The target was an Imm33-like domain-containing protein from Burkholderiales, possibly a single domain of the full protein. Its site combined strands and loops bearing aromatic and acidic side chains.

Target sequence: MSDDQKNICQRFGAEYMPPEASQKVGISLGSLENLPLHAVRLSPENGTSGWYIYGGEYSTDADFYQPLHVAHLVQRCPNIVPYLALPPGWRVLLAPNYEDVWFDGGLLKDVTEGM

The binder was an antibody Fv that began as: VH: EVQLVESGGGLVQPGGSLRLSCAASGFDFSLFKMNWVRQAPGKGLEWVGEIGSELYGYTTHYAESVKGRFTISRDDSKNSLYLQMNSLKTEDTAVYYCARNDGNPGREAYYYASMDPWGQGTTVTVSS VL: DIVMTQTPLSLSVTPGQPASISCKSSQSFSGPLAMSYFNWVLQKPGQSPQRLIYEVSNRASGVPDRFSGSGSGTDFTLKISRVEAEDVGVYYCMQGVKGFTFGQGTKLEIK

Predicted complex (target, then binder):
Amino acid sequence: MSDDQKNICQRFGAEYMPPEASQKVGISLGSLENLPLHAVRLSPENGTSGWYIYGGEYSTDADFYQPLHVAHLVQRCPNIVPYLALPPGWRVLLAPNYEDVWFDGGLLKDVTEGM
Amino acid sequence: EVQLVESGGGLVQPGGSLRLSCAASGFDFSLFKMNWVRQAPGKGLEWVGEIGSELYGYTTHYAESVKGRFTISRDDSKNSLYLQMNSLKTEDTAVYYCARNDGNPGREAYYYASMDPWGQGTTVTVSS
Amino acid sequence: DIVMTQTPLSLSVTPGQPASISCKSSQSFSGPLAMSYFNWVLQKPGQSPQRLIYEVSNRASGVPDRFSGSGSGTDFTLKISRVEAEDVGVYYCMQGVKGFTFGQGTKLEIK
């Protein structure tokens, strides 16, 4: 588990920043059977790890994400667990025989400046 | 280098049919969602529909104004996107663009709900 | 469903002066990734549309730093700090959360 996380960070040249097991992710449990699987990490806030996880198409519905402790991901979404030590700003997209992992600094920007 | 070229536009009578093609080159077409967008003479842009990549199971979505009349398809082996237009109406008169759902610069797969690049467009005129 | 409303619909600007375009969405862009789905598109005279700004504030390749985007929720703004002659065209805001929807467009002209 932690060795896989270190290997992923090393392979993509990312800092190793594992979340704590008691921190929460936002996860769309009802969409996880849809392809592809998405995970993105925003800045951690208020006990969150910063991770948001969904399958298929994005939604802005207010109840799209459910809170889940990081510790429970091994049971609910095991395929994402090796990627969880990627730092804020990183995105993951997974499908059968497909993996893309990259940094998106736009996730960390304050877009309200200049309003 | 990255290029989209539409073809198949022309003059057609109301109730007729027309098939548009979009040829893609310079990128891995199979990884990207693709769109059709149209622009009526002197008007703004109107989304027509999308087709997902293999990653999304090739699912299609359409604007309400064209549902049931237009069909989007793709052939990844030919790097080609298609728009089959049936039961054409005069209000379907427009320039039709194909557009790729964009990724982050330097990435090969769709990650944003934006469009880049766009083709040059092909003109469809529906008139008696 | 989602309506994108731009103001103004037309601008006439003296070269070197600033310009600002507002886009309001009929539904809020909320949630952790909603900002990934708001964009600005430019259509120069006689050309196809082209990406200008993605993720609210990220400039597309080749777009000068005099262009900036900002916003959240329902309210988004495109600013040009100093308008130049090559900036003429029609600017569209665009959302990609529920299908794609464009604003009406804002035509920028040089005075």

Numbering is sequential along each chain rather than following an antibody scheme. All structures and outcomes here were computed, and none was measured in an experiment. Each variant was built on the best design so far, called the parent sequence.

When heavy-chain N104H/R107S was introduced into the starting design, predicted binding improved, and both substitutions were kept. In CDR-H3, histidine preserved the packing against target W102 and added a hydrogen bond to target D100. Serine replaced arginine's salt bridge to D100 with a hydrogen bond. Two neutral donors may have suited this carboxylate, though neither substitution was tested alone.

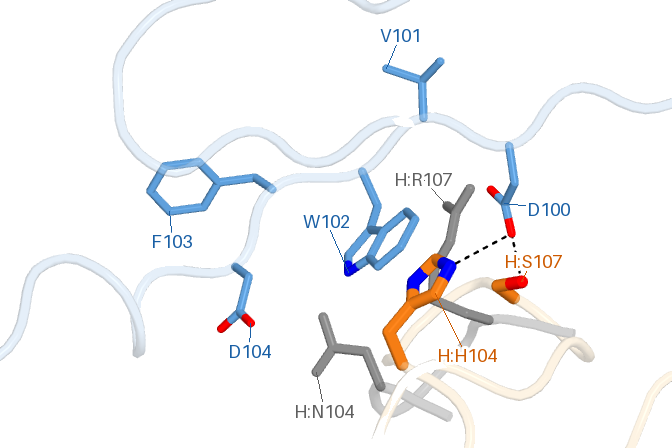
Heavy-chain N104H/R107S beside target D100 and W102, with old side chains gray, new ones orange and target residues blue. Here and below, any dashes link polar atoms that lie close in one sampled model; the text goes by what most predictions agree on, which may be fewer bonds.

Heavy-chain H104F with light-chain V97T was a probable large impairment. Phenylalanine, whose side chain cannot donate a hydrogen bond, only grazed target D100 and no longer rested on W102. Threonine still met target T60 as valine had, which suggests the heavy-chain change mattered more, although two light-chain hydrogen bonds also vanished elsewhere.

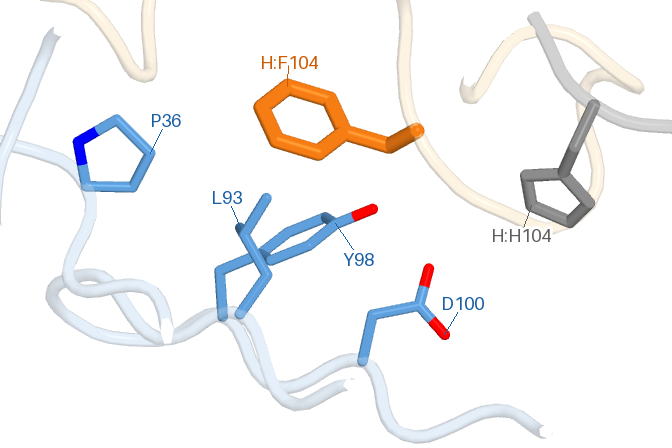
Heavy-chain H104F near target P36, L93, Y98 and D100, with the old binder overlaid on the new pose.

Swapped into the parent sequence, heavy-chain Y111E with light-chain A34I hardly altered predicted binding. Glutamate surrendered the tyrosine's contacts with target L93, Y98, D100 and W102, and isoleucine lost a backbone hydrogen bond to target Y58. Other residues may have compensated: heavy-chain Y110 engaged target R91 and W102, and heavy-chain H61 bonded to target E57.

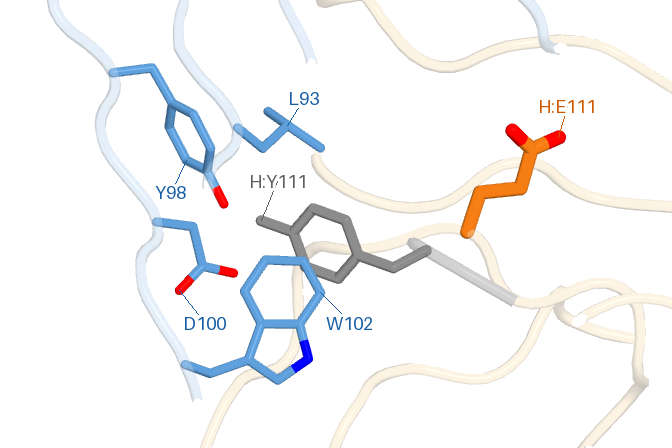
Heavy-chain Y111E with target L93, Y98, D100 and W102.

Next to the parent sequence, the variant combining heavy-chain Y111D and light-chain S30T/E55R was predicted to bind about equally well. The tyrosine's contacts disappeared again, while threonine gained hydrogen bonds to target Y58 and T60. In CDR-L2, arginine turned a like-charge pairing with target D104 into a salt bridge but sat near positive target R91. Gains and losses plausibly cancelled.

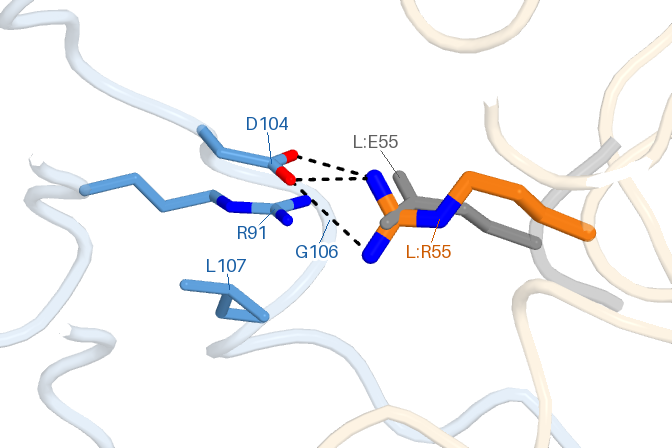
Light-chain E55R with target R91, D104, G106 and L107.

When heavy-chain M115E and light-chain S36R were introduced, modelled binding improved, and both were carried forward. The CDR-L1 serine had scarcely reached the target, whereas arginine formed a salt bridge with target D104 and lay against G106, despite nearby R91. Heavy-chain position 115 made no stable contact before or after. The salt bridge is an attractive explanation, but the pose also shifted and rearranged the CDR-H3 contacts.

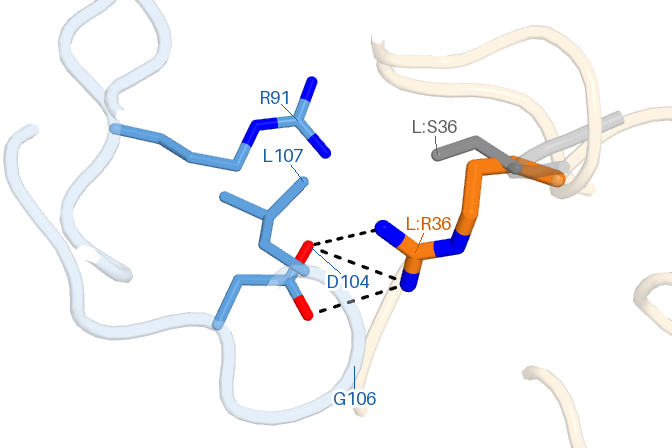
Light-chain S36R with target R91, D104, G106 and L107.

Heavy-chain H104N/A113I was a probable wash. The histidine had lost its stable contacts in the shifted pose, and asparagine found hydrogen bonds to target H38, Y54 and R91. Heavy-chain position 113 remained unengaged. The extra bonds brought no evident benefit, perhaps because polar groups must give up water to form them.

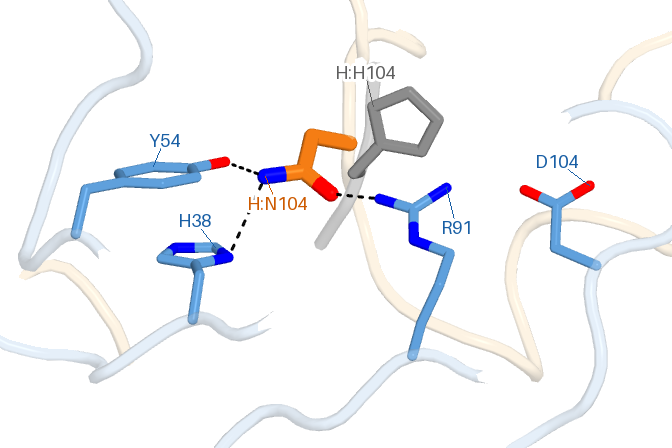
Heavy-chain H104N with target H38, Y54, R91 and D104.

Swapped into the parent sequence, heavy-chain L55S/S107M impaired predicted binding. In CDR-H2, serine still touched target P36 but lost leucine's contact with Y98. Methionine retained the backbone bond to target D100 and the packing on W102, but lacked the hydroxyl that had also bonded to D100. Either loss could have been responsible.

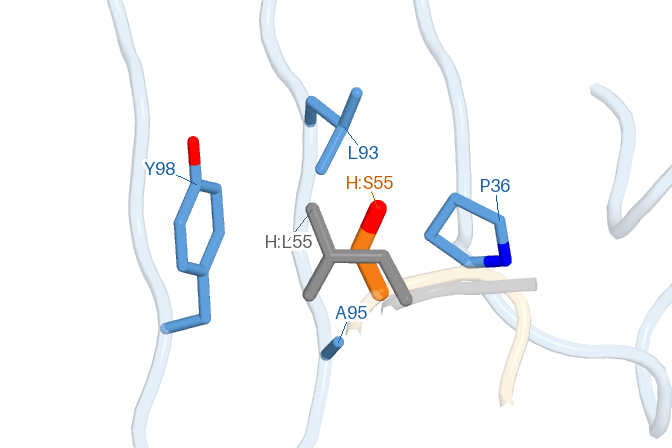
Heavy-chain L55S with target P36, L93, A95 and Y98.

Next to the parent sequence, the light-chain L33I/Y37R variant was predicted to bind far worse. Leucine had nestled among target V40, Y54, Y58 and R91. Isoleucine, which branches closer to the backbone, kept only V40 and Y58 and lost the backbone bond to Y58. Arginine largely gave up tyrosine's packing on that same ring, and light-chain S30 lost its hydrogen bonds, suggesting a broader disturbance of CDR-L1.

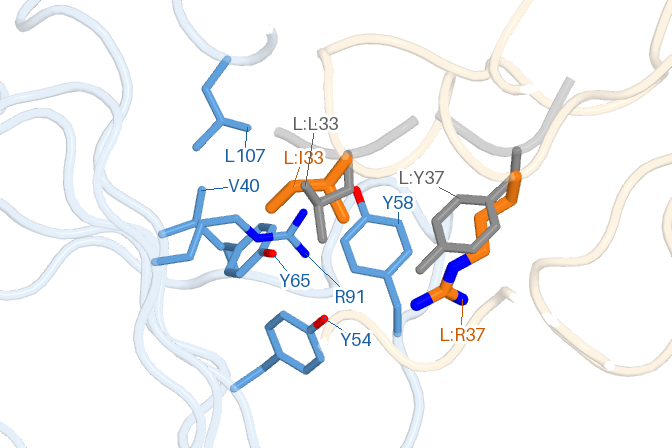
Light-chain L33I/Y37R with target V40, Y54, Y58 and R91.

When heavy-chain G106E/S107D was introduced, computed binding weakened. Glutamate gained packing and a backbone bond that glycine had lacked, but placed a negative charge beside target D100. Aspartate lost both of serine's bonds to D100 and only brushed target W102. Acidic side chains seemed poorly matched to this already acidic spot.

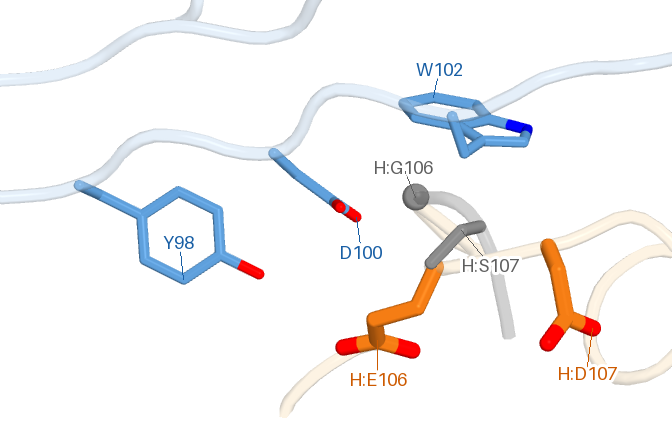
Heavy-chain G106E/S107D near target Y98, D100 and W102, with the old binder overlaid on the new pose.

Heavy-chain S107R with light-chain M35R probably made little difference to binding in the model. Arginine exchanged serine's side-chain hydrogen bond for a salt bridge with target D100, kept the W102 contact and bonded to the backbone of target V101. Either residue therefore appeared workable here. Light-chain position 35 went from a marginal contact with target D110 to no stable contact.

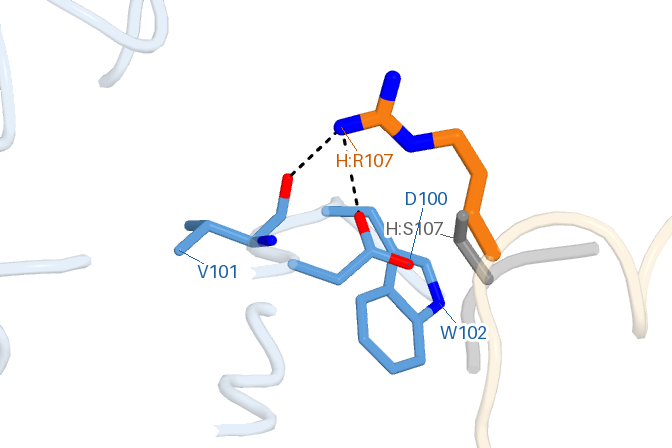
Heavy-chain S107R with target D100, V101 and W102.

Swapped into the parent sequence, heavy-chain H104N/Y110Q with light-chain M35D boosted predicted binding, and all three substitutions were retained. Glutamine preserved tyrosine's packing on target D104 while adding hydrogen bonds to W102 and the F103 backbone. Asparagine bonded to target E57, and aspartate made no lasting contact. Since heavy-chain H104N had earlier appeared in a neutral variant, glutamine was a plausible contributor, though its effect was not isolated.

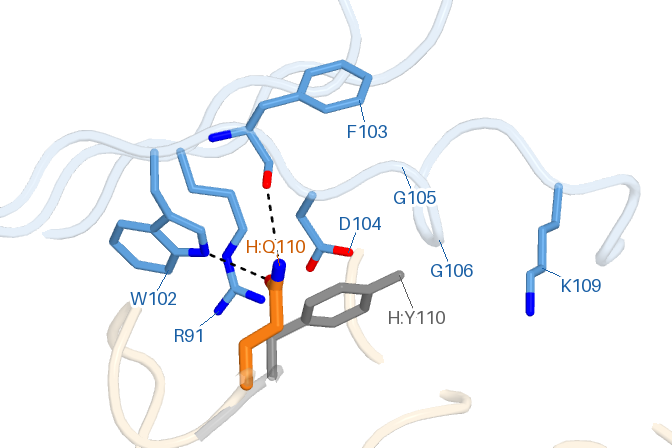
Heavy-chain Y110Q with target W102, F103, D104 and their neighbors.

Next to this new parent sequence, the light-chain A34T/R36T variant was expected to bind worse. Light-chain T34 maintained alanine's backbone bond to target Y58, but the short, neutral light-chain T36 lost the salt bridge to target D104. This supported the inference that arginine was useful there despite its proximity to target R91.

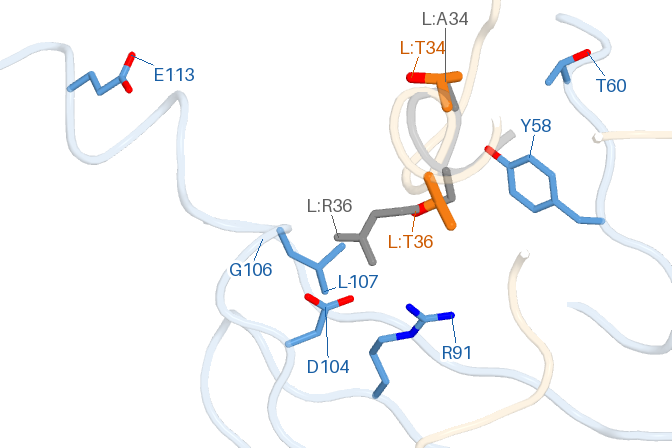
Light-chain A34T/R36T with target Y58, T60, R91 and D104.

When light-chain S30G/P32I was introduced, predicted binding weakened. Glycine lost serine's hydrogen bond to the backbone of target T60. Isoleucine retained proline's contacts with target V40, L42 and Y52 and gained a backbone bond to Y58, but no longer packed against Y58 or Y65. Adding glycine and removing proline may also have loosened the loop.

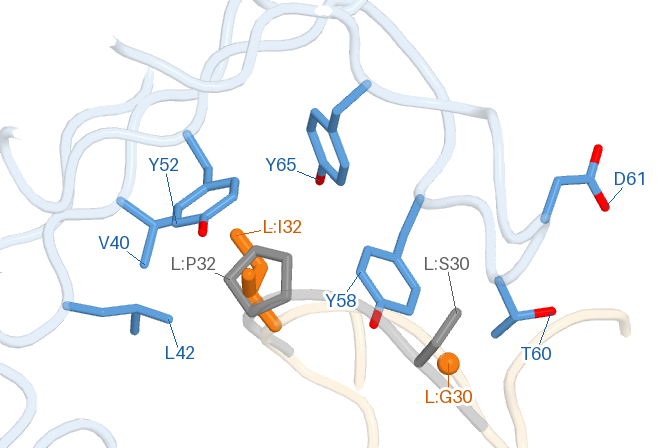
Light-chain S30G/P32I with target V40, L42, Y52, Y58, T60 and Y65.

Heavy-chain G106M with light-chain L33W was a probable large impairment. Methionine, like glycine, scarcely met the target. Tryptophan reached target Y52, Y54 and Y65 but lost leucine's R91 contact and its backbone bond to Y58. Heavy-chain Q110 also lost its contacts. The bulky ring may have gained local packing at the expense of the overall fit.

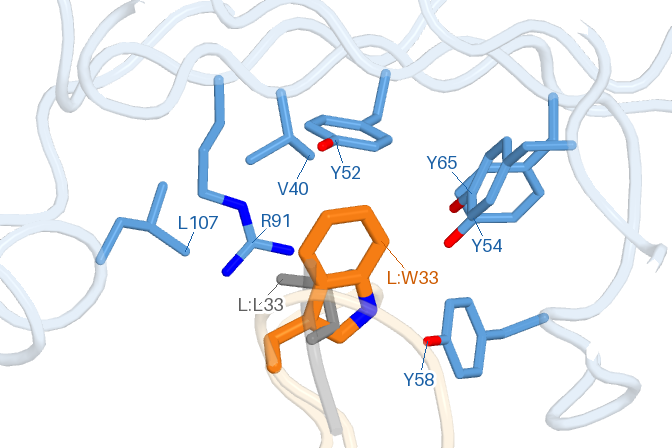
Light-chain L33W with target V40, Y52, Y54, Y58, Y65 and R91.

The best design thus carried heavy-chain R107S/Y110Q/M115E and light-chain M35D/S36R, with heavy-chain N104 restored. It was predicted to bind far better than the start, and its interface was modelled with confidence.

Final sequence: VH: EVQLVESGGGLVQPGGSLRLSCAASGFDFSLFKMNWVRQAPGKGLEWVGEIGSELYGYTTHYAESVKGRFTISRDDSKNSLYLQMNSLKTEDTAVYYCARNDGNPGSEAQYYASEDPWGQGTTVTVSS VL: DIVMTQTPLSLSVTPGQPASISCKSSQSFSGPLADRYFNWVLQKPGQSPQRLIYEVSNRASGVPDRFSGSGSGTDFTLKISRVEAEDVGVYYCMQGVKGFTFGQGTKLEIK

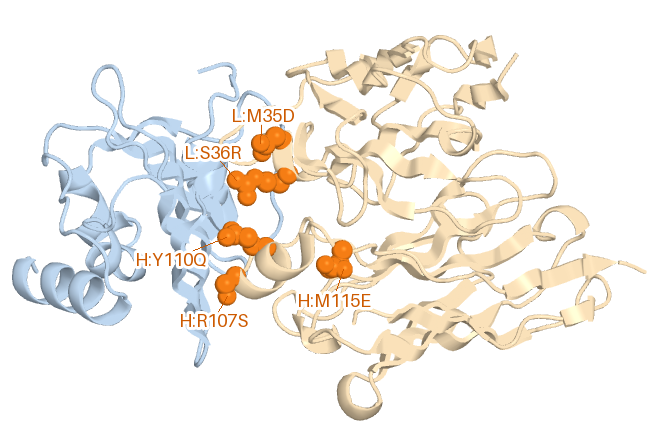
The final complex, with the target pale blue, the binder pale orange and side chains differing from the start shown as orange spheres.

Overall, the predictions favored a closely fitted CDR-L1 around target V40, Y58 and T60, with a hydroxyl at light-chain 30, proline at 32, leucine at 33 and tyrosine at 37. They also favored a long, positive side chain at light-chain 36 to reach target D104. Along target D100 to D104, they favored hydrogen-bond donors: serine or arginine at heavy-chain 107 and glutamine at 110. Heavy-chain L55 supplied hydrophobic packing against target P36, L93 and Y98, while heavy-chain K33 and Y56 engaged target E57 but were never varied. Heavy-chain 111 and light-chain 35 appeared tolerant of change.

Because substitutions always came in groups, the warnings remain inferences. The predictions disfavored acids at heavy-chain 106 and 107, phenylalanine at heavy-chain 104, small polar replacements for heavy-chain L55 or light-chain R36, and especially changes to the branching or bulk of light-chain L33.